A phenylalanine, offering its ring from a strand near several lysines and an arginine, marked the binding site on bacterial large ribosomal subunit protein uL24. None of the minibinders below was made or assayed; all structures and effects on binding are predictions.

Target sequence: MALTKFKKGDTVQVITGKDKGKTGKVLEVAKNDFSIMVEGLGLVIKHRRPRKSNEKGQKLTRPTFFAQSKVMLVCSNCGKLSRVSIVTAENGEKSRVCKKCNRTV

Starting binder sequence: MSMDEILVRLDREANRHDALNARFRAAGPEQYKERRRLLRLLRRSNMKMDRLMDMLEEAMDAEENQ

Predicted starting complex, target first:
Amino acid sequence: MALTKFKKGDTVQVITGKDKGKTGKVLEVAKNDFSIMVEGLGLVIKHRRPRKSNEKGQKLTRPTFFAQSKVMLVCSNCGKLSRVSIVTAENGEKSRVCKKCNRTV
Amino acid sequence: MSMDEILVRLDREANRHDALNARFRAAGPEQYKERRRLLRLLRRSNMKMDRLMDMLEEAMDAEENQ
Repeated sequence: MALTKFKKGDTVQVITGKDKGKTGKVLEVAKNDFSIMVEGLGLVIKHRRPRKSNEKGQKLTRPTFFAQSKVMLVCSNCGKLSRVSIVTAENGEKSRVCKKCNRTV
Repeated sequence: MSMDEILVRLDREANRHDALNARFRAAGPEQYKERRRLLRLLRRSNMKMDRLMDMLEEAMDAEENQ
């Protein structure tokens, strides 16, 4: 469907919020609510319920979805923080272009 | 608008977006009207933040060129 500014595998840096200044790799993109999940960021503590009466519960940390506009792309080509442009070729193909170096990312 | 002003507005809008998203994810599947309303608000919030982020990038570029 629509091309998004972020995709799985992108490296991003948080610009605002509790994780400001931190970087991580995008794990998931939730296009419909404009949110992303980034490795190591937005962590929430979960308690796994024991399956047997003699097992102990486990404490787990997992990332949560947060607003995609809290991050900027760390460009793989130039290494600068950048917003991307969506460029449509004459044949209808869309690509992401780093606004700083003008290379496809 | 200054980079500081952009960052203040971005932080405020990002907090609003997160609160809307929490409400959206907490709404039950039968609450389809509330979920649709929240999605509209999330879309509008995302548009505001995208504009602010573009302005921030332009301000960052302007300072670099001084």

The 66-residue binder laid two helices across the site. The first ran past target T16, K70 and D33, while the second stretched from that phenylalanine, F34, toward target R83 and K100. Each round began from the best design so far, and only improvements were carried forward.

## Round 1: N46Q

N46Q was predicted to be neutral. On the second helix, the longer glutamine lay against target F34 and hydrogen-bonded to S69, just as asparagine had.

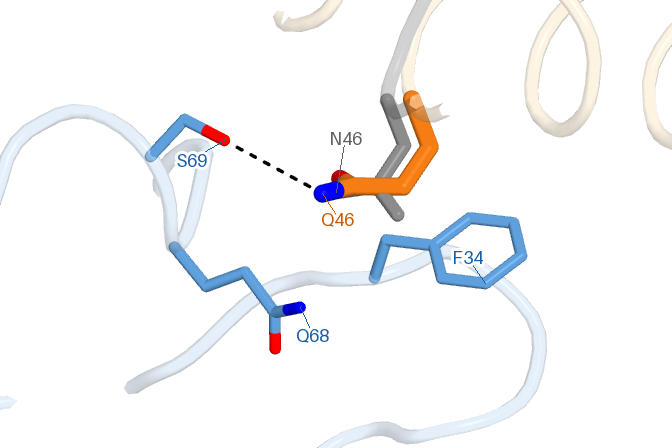
N46Q is shown with the old side chain in gray, the new one in orange, and target F34, Q68 and S69 in blue. Throughout, dashed lines are the polar contacts of just the one model drawn; the text goes by what most predictions agree on, which may be fewer bonds.

## Round 2: R25G

R25G came out behind in the prediction. Arginine, late in the first helix, had formed a salt bridge with target D33 and rested on F65. The glycine variant could not be placed reliably, perhaps because glycine both removes the side chain and loosens helices.

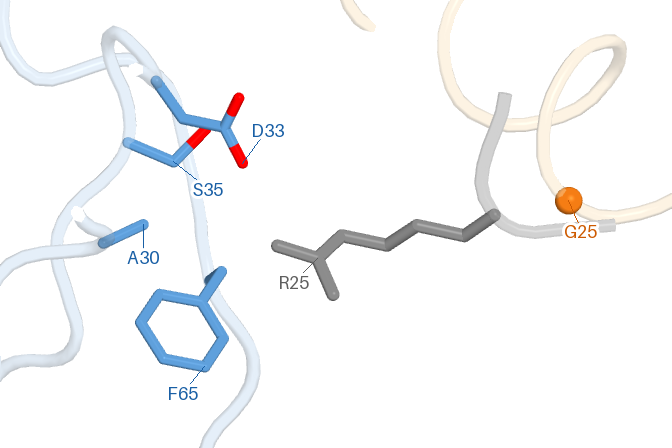
R25G is shown with target D33 and F65.

## Round 3: R43L

R43L left predicted binding about the same. Both side chains reached from the second helix to target F34, suggesting that this contact relied on arginine's hydrocarbon stem more than its charge.

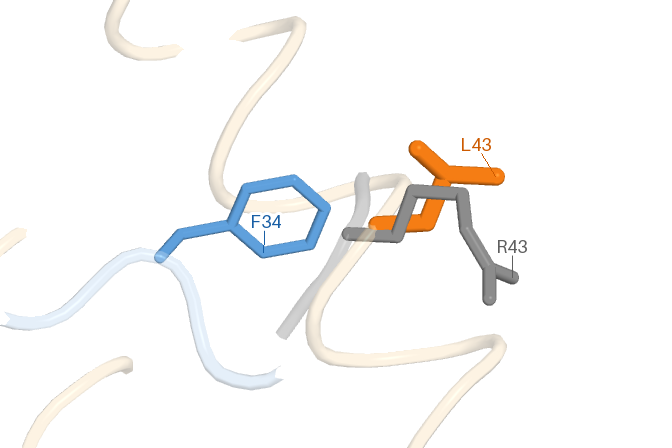
R43L appears beside target F34.

## Round 4: M53V

M53V was neutral in the prediction. Methionine on the second helix had touched target I15, M72 and R83, whereas the shorter valine reached only R83. New contacts elsewhere, including binder L10 against target I15, may have compensated.

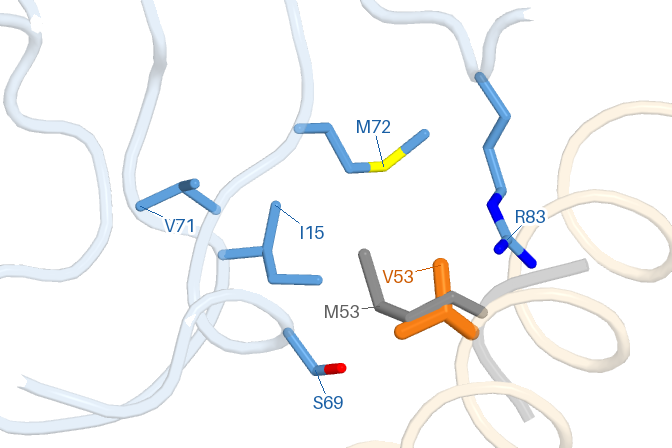
M53V is shown with target I15, M72 and R83.

## Round 5: Q31E and R43K

Together, Q31E and R43K made little predicted difference. Binder position 31, in a loop, had no lasting target contact before or after. Lysine at 43 still leaned on target F34, as arginine and leucine had.

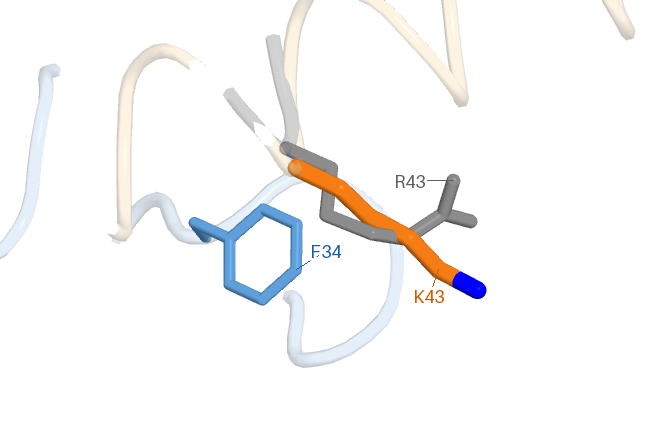
R43K appears beside target F34.

## Round 6: R25P

R25P was predicted to be deleterious. With the arginine that had met target D33 and F65 gone, the binder again had no dependable placement. Proline lacks the backbone amide hydrogen that helices use, so a disturbed helix could explain both this result and glycine's.

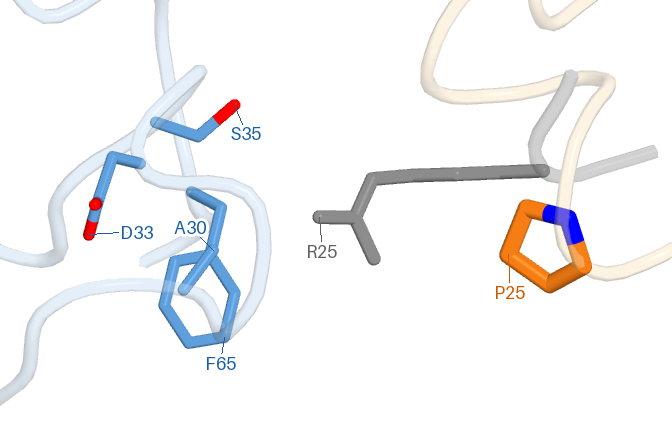
R25P is shown with target D33 and F65.

## Round 7: L39A

L39A came out level in the prediction. Leucine on the second helix had rested against target D33, while alanine made no consistent contact. A hydrophobic side chain beside a carboxylate probably had little to contribute.

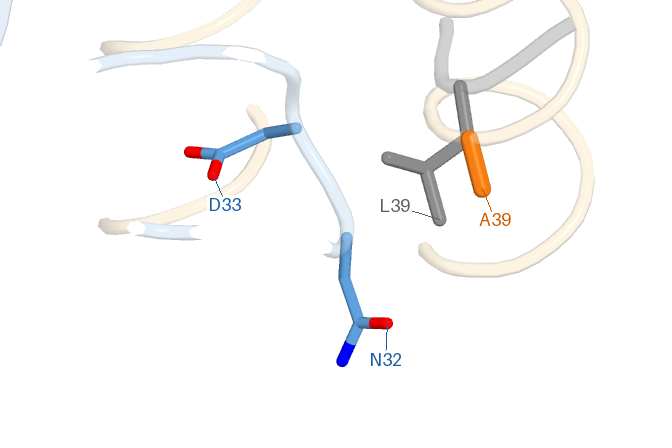
L39A is drawn with target N32 and D33.

## Round 8: E57Q

E57Q was predicted to strengthen binding and entered the best design so far. On the second helix, glutamine kept glutamate's hydrogen bonds to target S82 and the R83 backbone and still lay against R83, but no longer against M72, K99 or K100. A neutral amide costs less to remove from water than a carboxylate, which may have suited this spot.

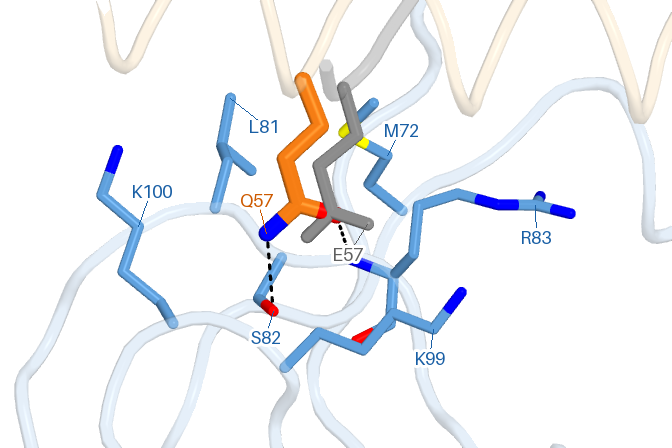
E57Q is shown with target M72, S82, R83, K99 and K100.

## Round 9: D50I

D50I gave a poorer predicted binder. Aspartate on the second helix had formed a salt bridge with target R83; isoleucine touched target L3 instead. That hydrophobic contact apparently did not repay the lost charge pairing.

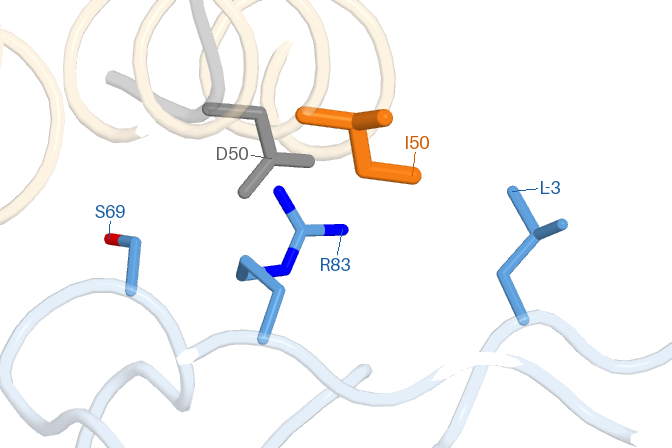
D50I is drawn with target L3, S69 and R83.

## Round 10: A14L

A14L was predicted to weaken binding. Alanine on the first helix had only grazed target T16 and K70. Leucine pressed against K70, while binder D18 lost its salt bridge to that lysine and binder D11 its backbone hydrogen bond to T16. Leucine's shape may have unsettled its neighbors, though no single loss could be blamed.

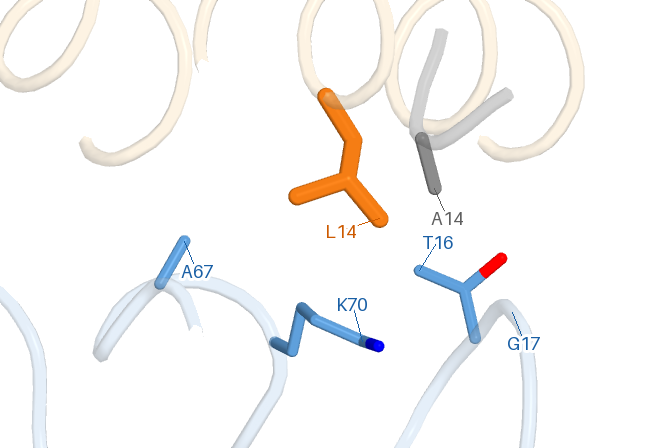
A14L is shown with target T16 and K70.

## Round 11: D11H

The prediction was largely indifferent to D11H. Aspartate on the first helix had hydrogen-bonded to target T16 and paired with K20, whereas histidine merely brushed T16 and G17. Gains elsewhere, including binder L39 and L42 against target D33, may have offset the loss.

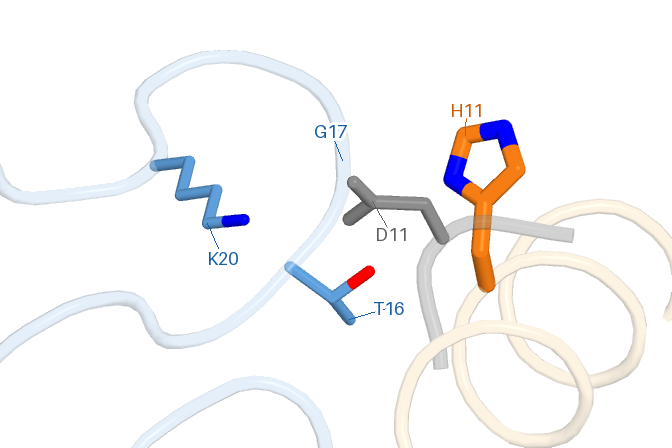
D11H appears with target T16, G17 and K20.

## Round 12: N21A and D50E

N21A and D50E together came out ahead in the prediction, and both were kept. On the first helix, alanine 21 settled against target D33, where asparagine had made no stable contact. Glutamate 50 retained the salt bridge to target R83, added one to K5, and gained a hydrogen bond to S69 and a backbone hydrogen bond to R83. Its longer reach plausibly suited this basic patch, but neither substitution was tried alone, so the credit belonged to the pair.

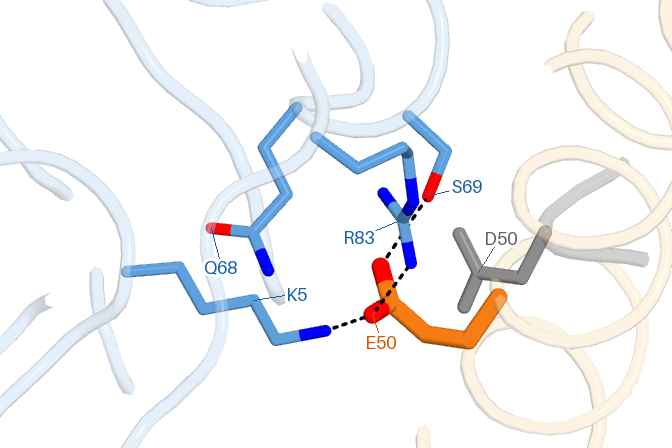
D50E is shown with target K5, S69 and R83.

## Round 13: F24I

F24I was predicted to be neutral. Phenylalanine on the first helix had only skimmed target D33, and isoleucine made no persistent contact. Binder A21 and R25 also let go of D33, suggesting that even the R25 salt bridge was dispensable here.

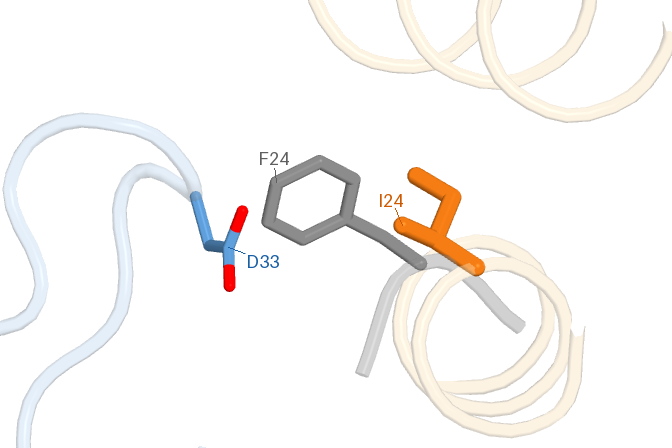
F24I appears with target D33.

## Round 14: N46H

N46H produced a better predicted binder and was carried forward. In the best design so far, asparagine had touched only target F34. Histidine lay against both F34 and Q68 and hydrogen-bonded to S69. Glutamine had made that bond without benefit in round 1, so the flat ring was the likelier source of the gain.

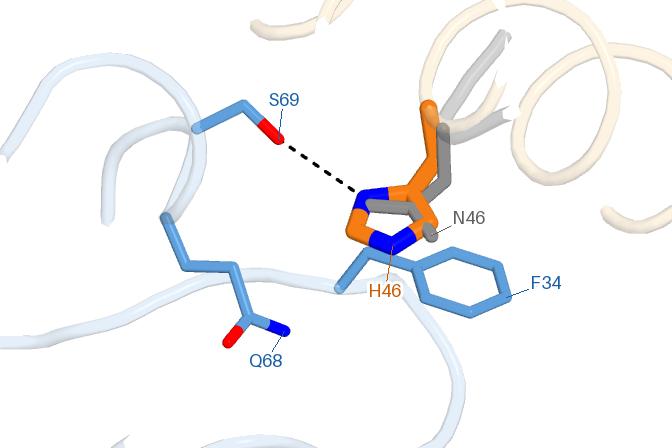
N46H is drawn with target F34, Q68 and S69.

## Round 15: A14I

With A14I, predicted binding hardly moved. Isoleucine touched target K70, as alanine had, and binder D18 again lost its salt bridge to that lysine. The contacts did not explain why isoleucine was tolerated when leucine was not, although the surrounding design had changed in between.

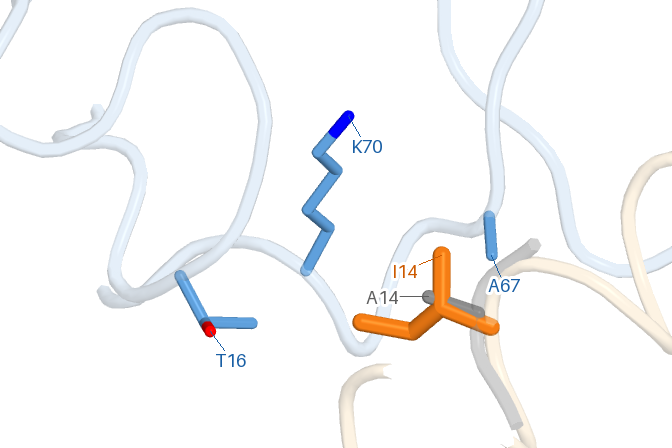
A14I is shown with target T16, A67 and K70.

## Round 16: H17N

H17N fell behind in the prediction. From the first helix, histidine had rested on target F34 and A67 and hydrogen-bonded to the D33 backbone. The smaller asparagine kept only a glancing contact with A67, probably leaving this nonpolar surface poorly covered.

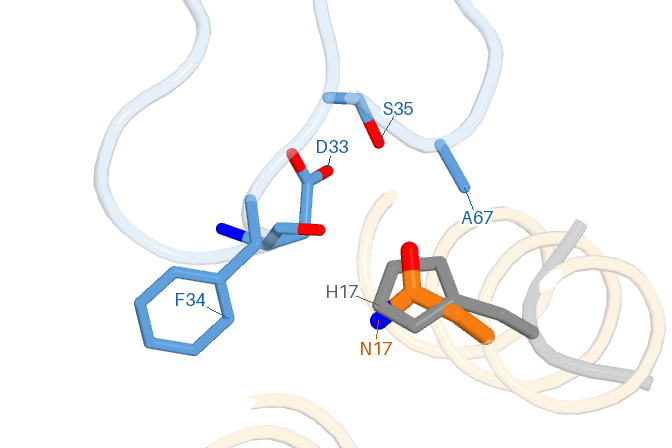
H17N appears with target D33, F34 and A67.

## Round 17: H17F

H17F was predicted to be beneficial and was retained. Phenylalanine kept the contacts with target F34 and A67 but gave up the hydrogen bond to the D33 backbone. Read alongside asparagine, this suggested that covering the patch with a ring, preferably a hydrophobic one, mattered more than that bond.

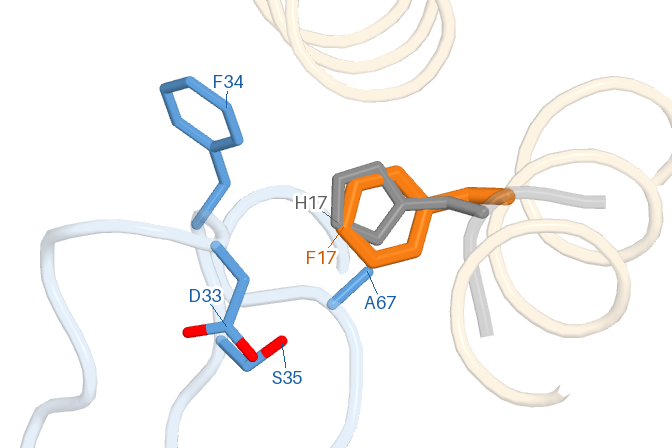
H17F appears with target D33, F34 and A67.

## Round 18: M53W

M53W came out far behind in the prediction. Tryptophan kept methionine's contacts with target I15, S69, M72 and R83, adding V71 and a hydrogen bond to the S69 backbone. However, binder H46 lost its hydrogen bond to S69, and binder L10 and F24 parted from target T16 and D33, respectively. The bulky ring may have shifted the helices, though the contacts alone did not account for so large a drop.

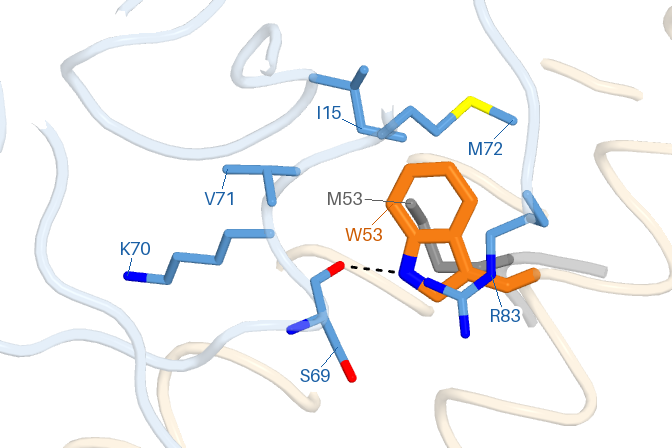
M53W is shown with target I15, S69, V71, M72 and R83.

## The final design and the target's preferences

The best design overall emerged from round 17. It carried H17F, N21A, N46H, D50E and E57Q, and was a far better predicted binder than the start, with a confidently modelled interface.

Final binder sequence: MSMDEILVRLDREANRFDALAARFRAAGPEQYKERRRLLRLLRRSHMKMERLMDMLQEAMDAEENQ

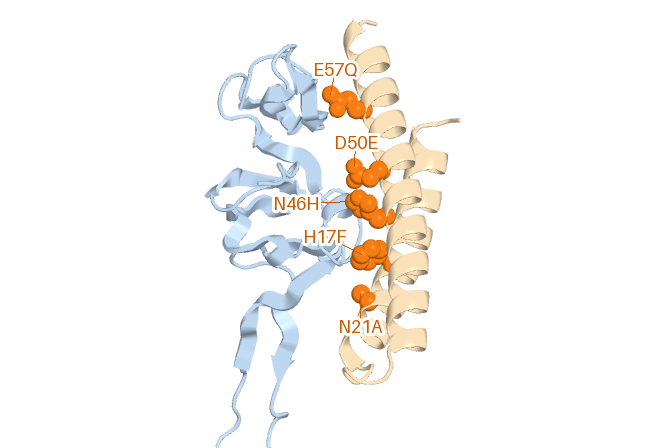
The final complex is shown with the target in pale blue, the binder in pale orange, and the side chains that differ from the start as orange spheres.

Around target F34, the predictions favored rings: phenylalanine at binder position 17, which also covered target A67, and histidine at 46, which also hydrogen-bonded to target S69. Binder position 43 was permissive, accepting arginine, lysine or leucine.

Around target R83, they favored an acid at binder position 50, where glutamate, introduced alongside alanine 21, also reached target K5, and a neutral amide at 57 for target S82 and the R83 backbone. Methionine or valine served at binder position 53. Binder D18, D54, D61 and E64 supplied further salt bridges to the basic surface, though none was varied.

The predictions argued against glycine or proline at binder position 25, asparagine at 17, isoleucine at 50, leucine at 14 and, most strongly, tryptophan at 53.